The site on this target, a VapC family toxin from a type II toxin-antitoxin system of Halobacteria, posed a mixed chemical problem. Its mostly helical surface placed aromatic and aliphatic side chains, which favor burial, beside acidic ones, which are costly to strip of water.

Target sequence: MSVPDRVVFDIEPIVAHADDEPGSESVEEYLNAITAENATGYISRVNLTEIRYIIARKYDRNVADEYLDWLLDLGLTPVNIEALWDNAAEYVIEYNPSLGDSFALATAEAVDGTLLVGADDDYDDITTVAIERFREDPA

Starting nanobody (VHH): EVQLVESGGGLVQPGGSLRLSCAASGFTFGLYIMSWVRQAPGKGLEWIGRIITASSIYYNPSLKSLVTISRDNSKNTLYLQMNSLRAEDTATYYCARSKPTPQGIAVDELSGIDYWGQGTTVTVSS

Computed backbone of the complex, before any changes:
């Protein structure tokens, strides 16, 4: 599989991997490319915040800490809010995604990367960033 | 297909040291949680420890001073260094894999293991 040189994650591919949902194997291919240094992976601090509380609520704080440590150690580069906030606001104004999705979009634009998304149609109108889907919508 | 092949077992004198290796294939080794488990003759399984990342390593507290787990992702190899061996360390030593998910992290010790190696036998005897 050909993985983009720069891959940006929002919460959806990470949660799909974390919960072993449909598409988790596809997400694993992107993560493999990043840890092998064949691609560079990015994630905004807002999306890391979301992952932390989602996992902590389902399991506990220690499990969330360990999973986040694993995720960052494999090579994902966190992108700080200060670089993103103004452009994330513009994405909310123009397209009305969730706040988390707006930071993921802003991250993809800032690093000239490809945003990895699920089957959601909300991205069809966005032309400012490259978008790649890790899974298909079930029938 | 997933394969885990342990090596480096054998006969060692009390007080000696031994390094076991586990060669992994058929999956992306660097992404997975890896564990060492042992089984002494006539006994149950005893968890030795697990490695999530090079900096995230957890040990059975009763064995922590005697063993060191490491991995070399460029060689797809997991290692177990054992020191100051005693007769009670005589066992079959297994390499094992767990998924790197919150479920795999949350399940302690043996329950999250999805693949096992064949084992390598260590005998500590004069």
């Amino acid at each position: 599989m050909s993985v983009p040189d720069r891959v940006v994650f929002d919460i959806e591919p990470i949660v799909a991997h974390a919960d072993d949902e449909p598409g988790s194997e596809s997400v694993e291919e992107y993560l493999n490319a990043i840890t092998a240094e064949n691609a560079t992976g990015y994630i905004s601090r807002v999306n890391l915040t979301e992952i932390r509380y989602i996992i902590a609520r389902k399991y506990d704080r220690n499990v969330a800490d360990e999973y986040l440590d694993w995720l960052l150690d494999l090579g994902l580069t966190p992108v700080n809010i200060e670089a993103l906030w103004d452009n994330a606001a513009e994405y909310v104004i123009e397209y009305n995604p969730s706040l988390g999705d707006s930071f993921a979009l802003a991250t993809a634009e800032a690093v000239d990367g490809t945003l990895l998304v699920g089957a959601d149609d909300d991205y069809d109108d966005i032309t400012t960033v490259a978008i790649e889907r890790f899974r298909e919508d079930p029938a | 297909e997933v394969q885990l092949v342990e090596s480096g077992g054998g006969l060692v004198q009390p007080g000696g040291s031994l390094r076991l290796s586990c060669a992994a294939s058929g999956f992306t080794f660097g992404l997975y949680i890896m564990s060492w488990v042992r089984q002494a003759p006539g006994k149950g399984l005893e968890w030795i420890g697990r490695i999530i990342t090079a900096s995230s390593i957890y040990y059975n507290p009763s064995l922590k001073s005697l063993v060191t787990i490491s991995r070399d992702n460029s060689k797809n190899t997991l290692y177990l260094q054992m020191n100051s061996l005693r007769a009670e360390d005589t066992a079959t030593y297994y390499c094992a894999r767990s998924k790197p998910t919150p479920q795999g992290i949350a399940v302690d010790e043996l329950s999250g293991i999805d693949y096992w190696g064949q084992g390598t036998t260590v005998t500590v005897s004069s």

Every structure and binding effect described here was predicted by computation, not measured. Residues are numbered sequentially along each chain, without an antibody numbering scheme.

Initially, the binder's CDR1 loop lay against target E28, N32 and W70, and CDR2 against target E66, W70 and D73. CDR3 covered a largely nonpolar patch formed by target A18, I55, Y59, V63 and Y67. Each step edited the current lead and was compared with it.

## Step 1: P102L

P102L, in CDR3, left predicted binding essentially unchanged. Proline already touched target A18, I55, Y59 and Y67. Leucine added target V63 and a backbone-to-backbone hydrogen bond with A18, but binder T28 and T101 lost packing, perhaps offsetting the gain. The starting design remained the current lead.

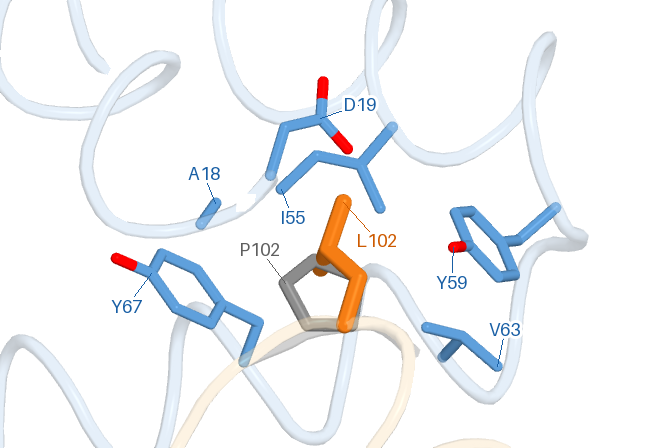
P102L near target A18, Y59, V63 and Y67, with the old side chain gray, the new one orange and target residues blue. In every panel, a dashed line is a polar contact in that particular model; the text goes by what most predictions agree on, which may be fewer bonds.

## Step 2: T53V, S55G, Y58I, I105N

With T53V, S55G and Y58I in CDR2 and I105N in CDR3, predicted affinity was far lower. The variant could not be placed reliably. Isoleucine lacked the hydroxyl of binder Y58, which had hydrogen-bonded to target E66, and asparagine put a polar group where I105 had met target V63 and Y67. Either might have contributed.

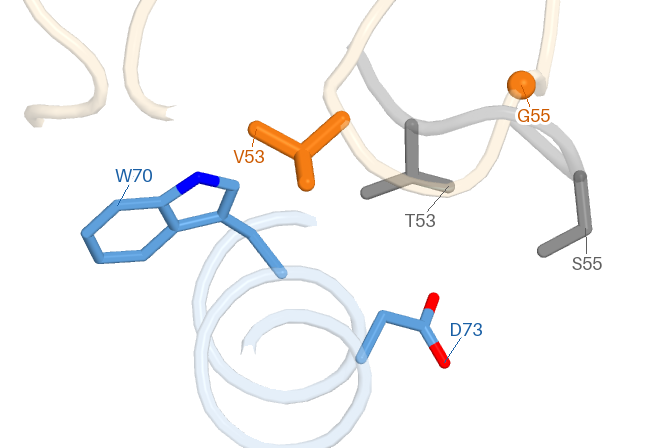
T53V and S55G with target W70 and D73.

## Step 3: Y32W, I52P, P100S, P102Y

Y32W, I52P, P100S and P102Y, spread over all three loops, were predicted to impair binding severely. No dependable pose emerged. Binder I52 and P100 had both rested on target W70, so disturbed packing there was one possible cause, and crowding by the larger aromatic side chains was another.

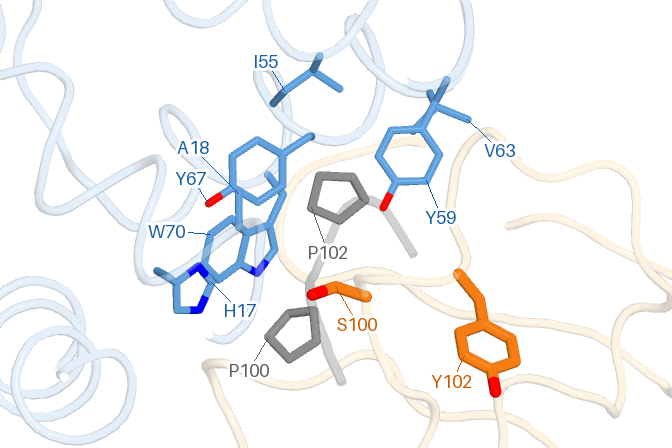
P102Y and P100S, laid onto the earlier pose, with target A18, Y59, Y67 and W70.

## Step 4: S55R, E109D

S55R in CDR2 and E109D in CDR3 had a positive predicted effect, and both were carried forward. Serine had made no steady contact, whereas the long, positively charged arginine formed a salt bridge with target D73. Binder position 109 had no stable partner before or after, making arginine the likelier contributor, though the edits were not separated.

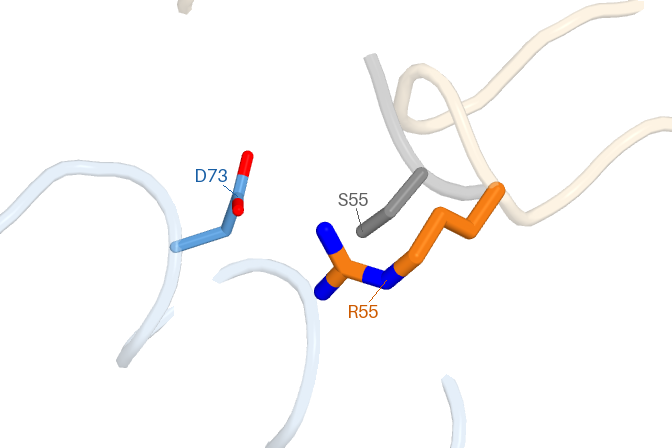
S55R with target D73.

## Step 5: G30A, P100V, P102L, V107A

G30A in CDR1, together with P100V, P102L and V107A in CDR3, was expected to enhance affinity, and this variant became the current lead. Binder V100 reached target Y67 as well as W70, while L102 again added target V63 and the backbone bond to A18. A backbone hydrogen bond to target W70 passed from binder L31 to A30, and position 107 stayed unengaged. Since P102L alone had been neutral, the gain probably required one or more of its companions.

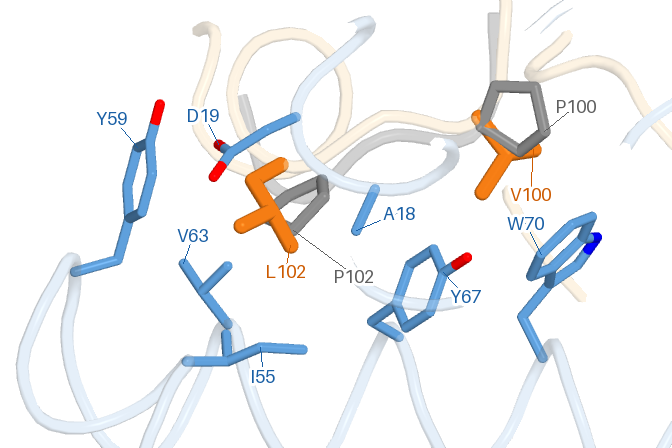
P102L and P100V with target A18, V63, Y67 and W70.

## Step 6: Q103R

Predicted binding was about the same after Q103R in CDR3, and the edit was not kept. Both side chains only grazed target Y59, and the new charge found no acidic partner.

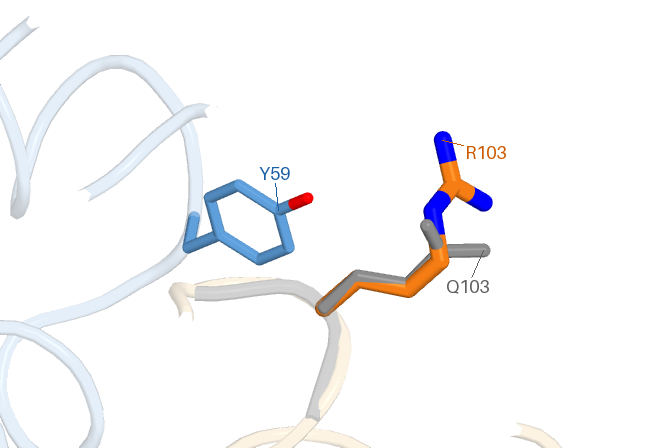
Q103R with target Y59.

## Step 7: T101Q, L102Q

The CDR3 edits T101Q and L102Q had a strongly negative predicted effect, leaving the pose uncertain. Binder T101 had only brushed the target, whereas L102 had occupied its nonpolar patch. The cost of burying a polar amide there offered a plausible explanation, although T101Q could have contributed.

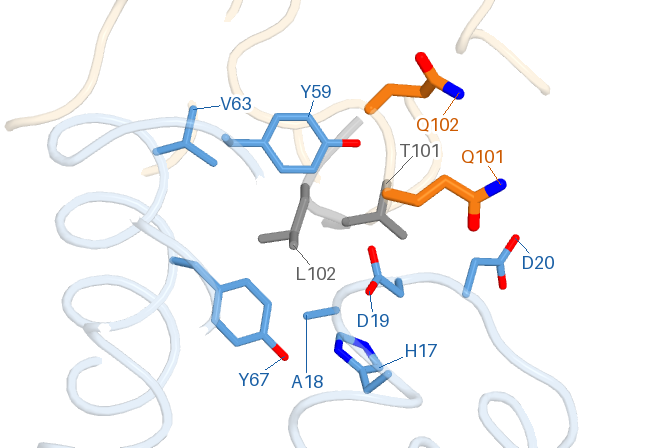
L102Q and T101Q, laid onto the earlier pose, with target A18, D20, Y59 and Y67.

## Step 8: R55K, S56R, V100I, L102P

Predicted affinity was much lower with R55K and S56R in CDR2 plus V100I and L102P in CDR3. Lysine did not maintain arginine's salt bridges to target D69 and D73. Isoleucine lost target Y67, and proline, which has no backbone NH, lost the bond to target A18 and the contact with V63. New salt bridges from binder R56 to target E66 and D69 apparently could not compensate.

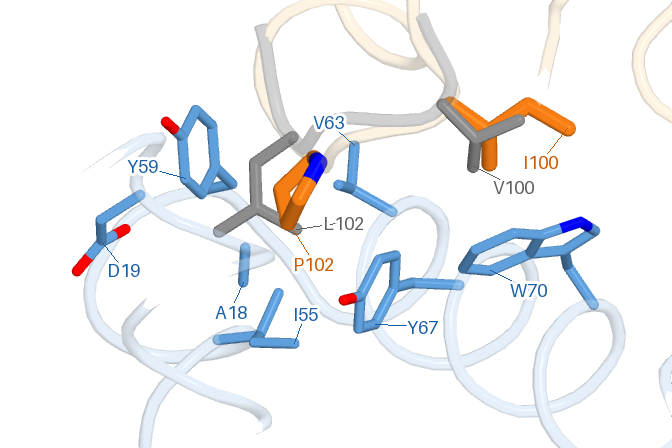
L102P and V100I with target A18, V63, Y67 and W70.

## Step 9: A30G, V100P, L102P, D108T

Three reversions, A30G, V100P and L102P, combined with D108T in CDR3, reduced predicted binding. Earlier CDR1 contacts returned, but the prolines gave up the added contacts with target Y67, V63 and the A18 backbone. Binder position 108 made no steady contact in either form. This supported the value of the step 5 packing without singling out one edit.

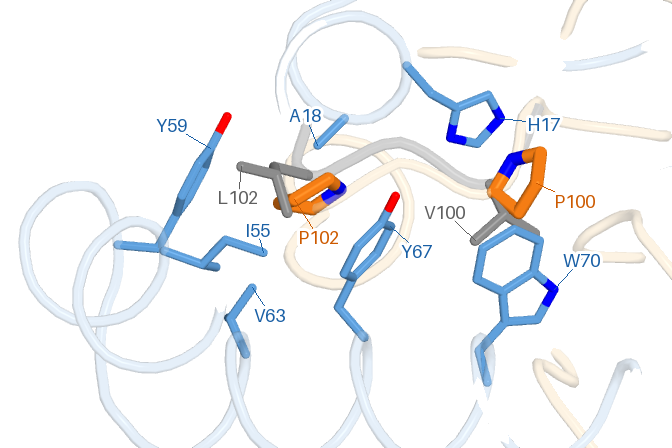
L102P and V100P with target A18, V63, Y67 and W70.

## Step 10: L31A, I105A

L31A in CDR1 and I105A in CDR3 were expected to reduce affinity sharply, and no trustworthy pose was found. Binder L31 had nestled against target L31, W70 and L74, and binder I105 against target V63, E66 and Y67. Alanine's lone methyl group was probably too small to replace one or both.

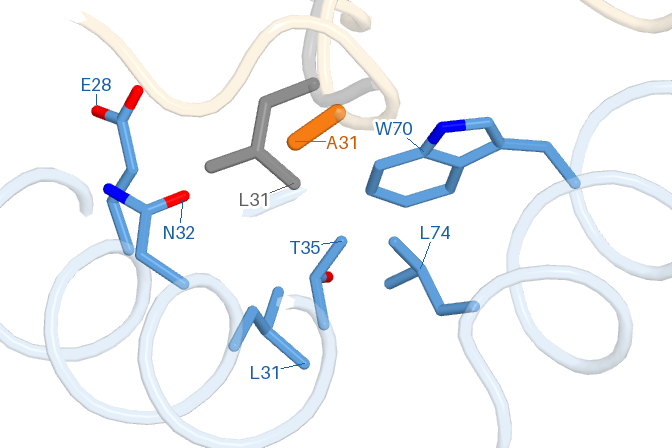
Binder L31A with target L31, W70 and L74.

## Step 11: Y58K

Predicted affinity was higher with Y58K in CDR2, which joined the current lead. Tyrosine's hydrogen bonds to target N62 and E66 disappeared, and lysine itself made no lasting contact. Instead, binder R50 formed a salt bridge with target E66, and binder I52 packed against the same glutamate. The benefit seemed indirect: removing the ring may have opened access to this acid, and the extra positive charge may have suited the surroundings.

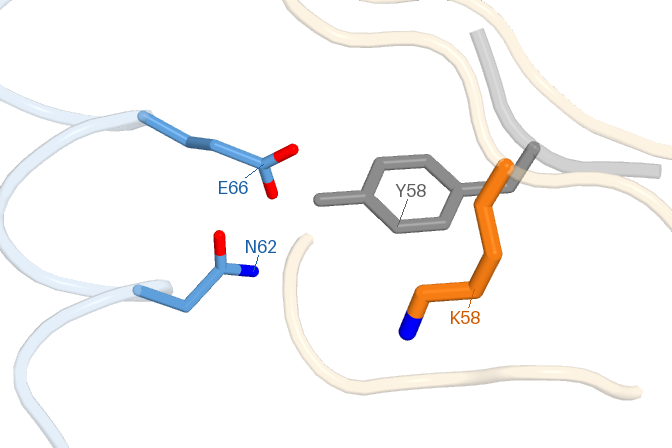
Y58K with target N62 and E66.

## Step 12: V100P, L102V

V100P and L102V in CDR3 were predicted to impair binding. Binder V102 kept the backbone bond to target A18 and most of leucine's packing, but neither edited position now reached target Y67, suggesting that covering this ring mattered. Binder L31 also lost its contact with target W70.

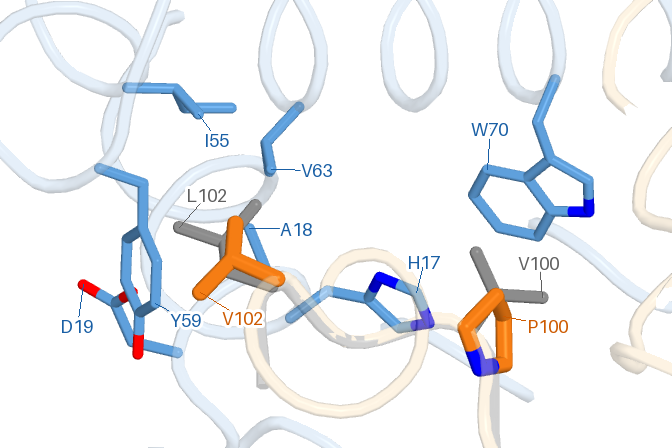
L102V and V100P with target A18, Y59, V63 and W70.

## Step 13: Q103E

Q103E in CDR3 had a roughly neutral predicted effect and was set aside. Glutamate, like glutamine and arginine, merely skimmed target Y59, so charge appeared to matter little at this position.

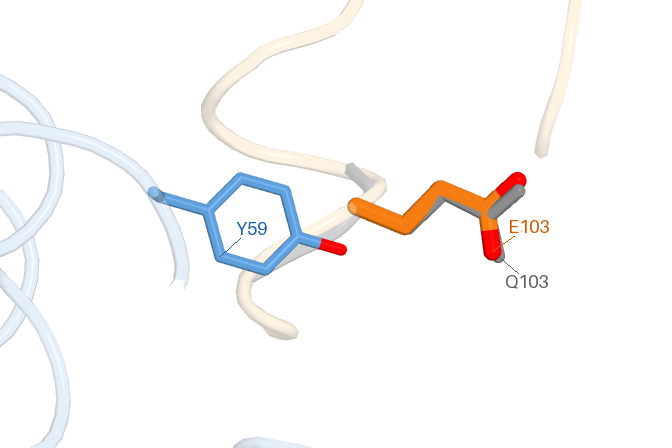
Q103E with target Y59.

## Step 14: T28Q

After T28Q in CDR1, predicted affinity hardly moved, and threonine was retained. Glutamine traded a hydrogen bond to target N32 and packing against T35 for packing against N32, apparently an even exchange.

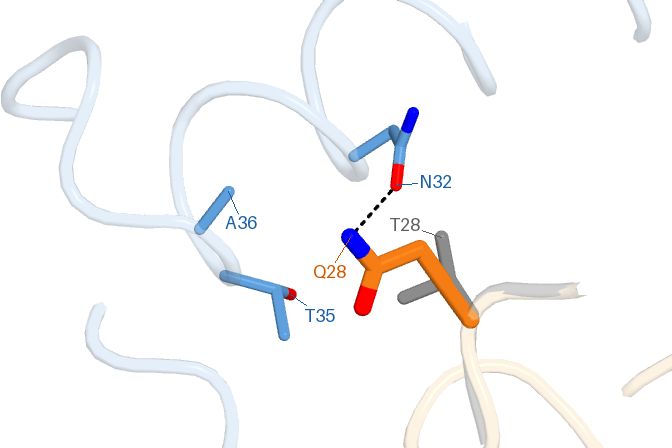
T28Q with target N32, T35 and A36.

## Step 15: A30G, R55S

The reversions A30G in CDR1 and R55S in CDR2 left predicted binding about unchanged, so the current lead stood. Glycine preserved the backbone bond to target W70, but serine lost the salt bridges to target D69 and D73. The contacts did not explain why this cost so little, given step 4. Perhaps arginine mattered less once binder K58 supplied positive charge nearby.

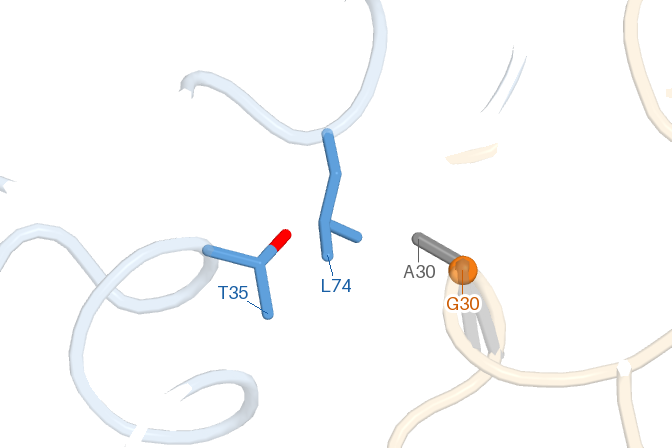
A30G with target T35 and L74.

## Step 16: V100D, L102R

With V100D and L102R in CDR3, predicted binding was greatly reduced, and the binder had no reliable placement. Both edits put charges where aliphatic side chains had covered target Y67, W70 and their nonpolar neighbors, which would probably offer little in return for lost hydration.

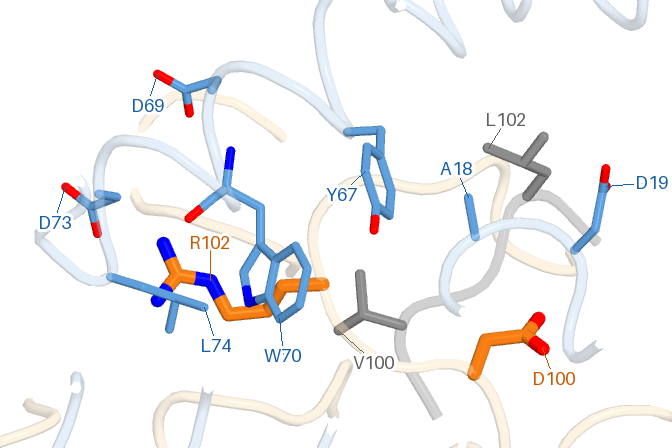
L102R and V100D, laid onto the earlier pose, with target A18, Y67 and W70.

## What the target wants from a binder

The best design came from step 11. It carried G30A, S55R, Y58K, P100V, P102L, V107A and E109D, with a confidently modelled interface and far higher predicted affinity than the start.

Final sequence: EVQLVESGGGLVQPGGSLRLSCAASGFTFALYIMSWVRQAPGKGLEWIGRIITARSIKYNPSLKSLVTISRDNSKNTLYLQMNSLRAEDTATYYCARSKVTLQGIAADDLSGIDYWGQGTTVTVSS

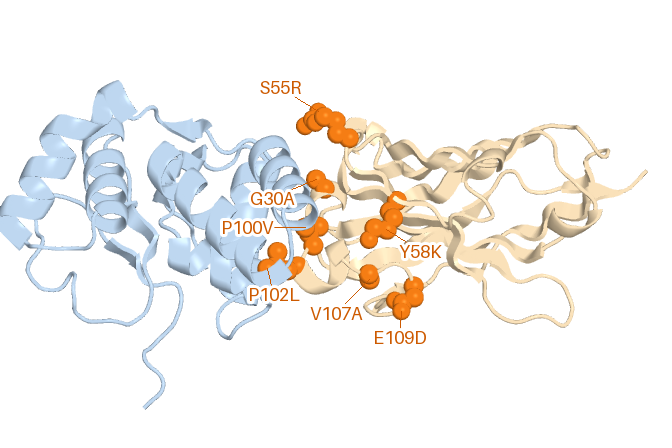
The final complex, with the target pale blue, the binder pale orange and side chains that differ from the start as orange spheres.

The predictions favored an aliphatic core: binder V100 and L102 together over target Y67 and its neighbors, binder I105 against target V63, and binder L31 and I52 around target W70. Most of this evidence came from combined edits, so individual contributions remained uncertain.

Near target E66, D69 and D73, they favored a positively charged CDR2, with lysine at 58 and R50 forming a salt bridge. Binder R55 also paired with acids but appeared dispensable in the final background, and positions 28 and 103 tolerated the substitutions tried.

They disfavored combinations that put polar or charged side chains at binder 100 or 102, restored prolines there, or trimmed 31 and 105 to alanine.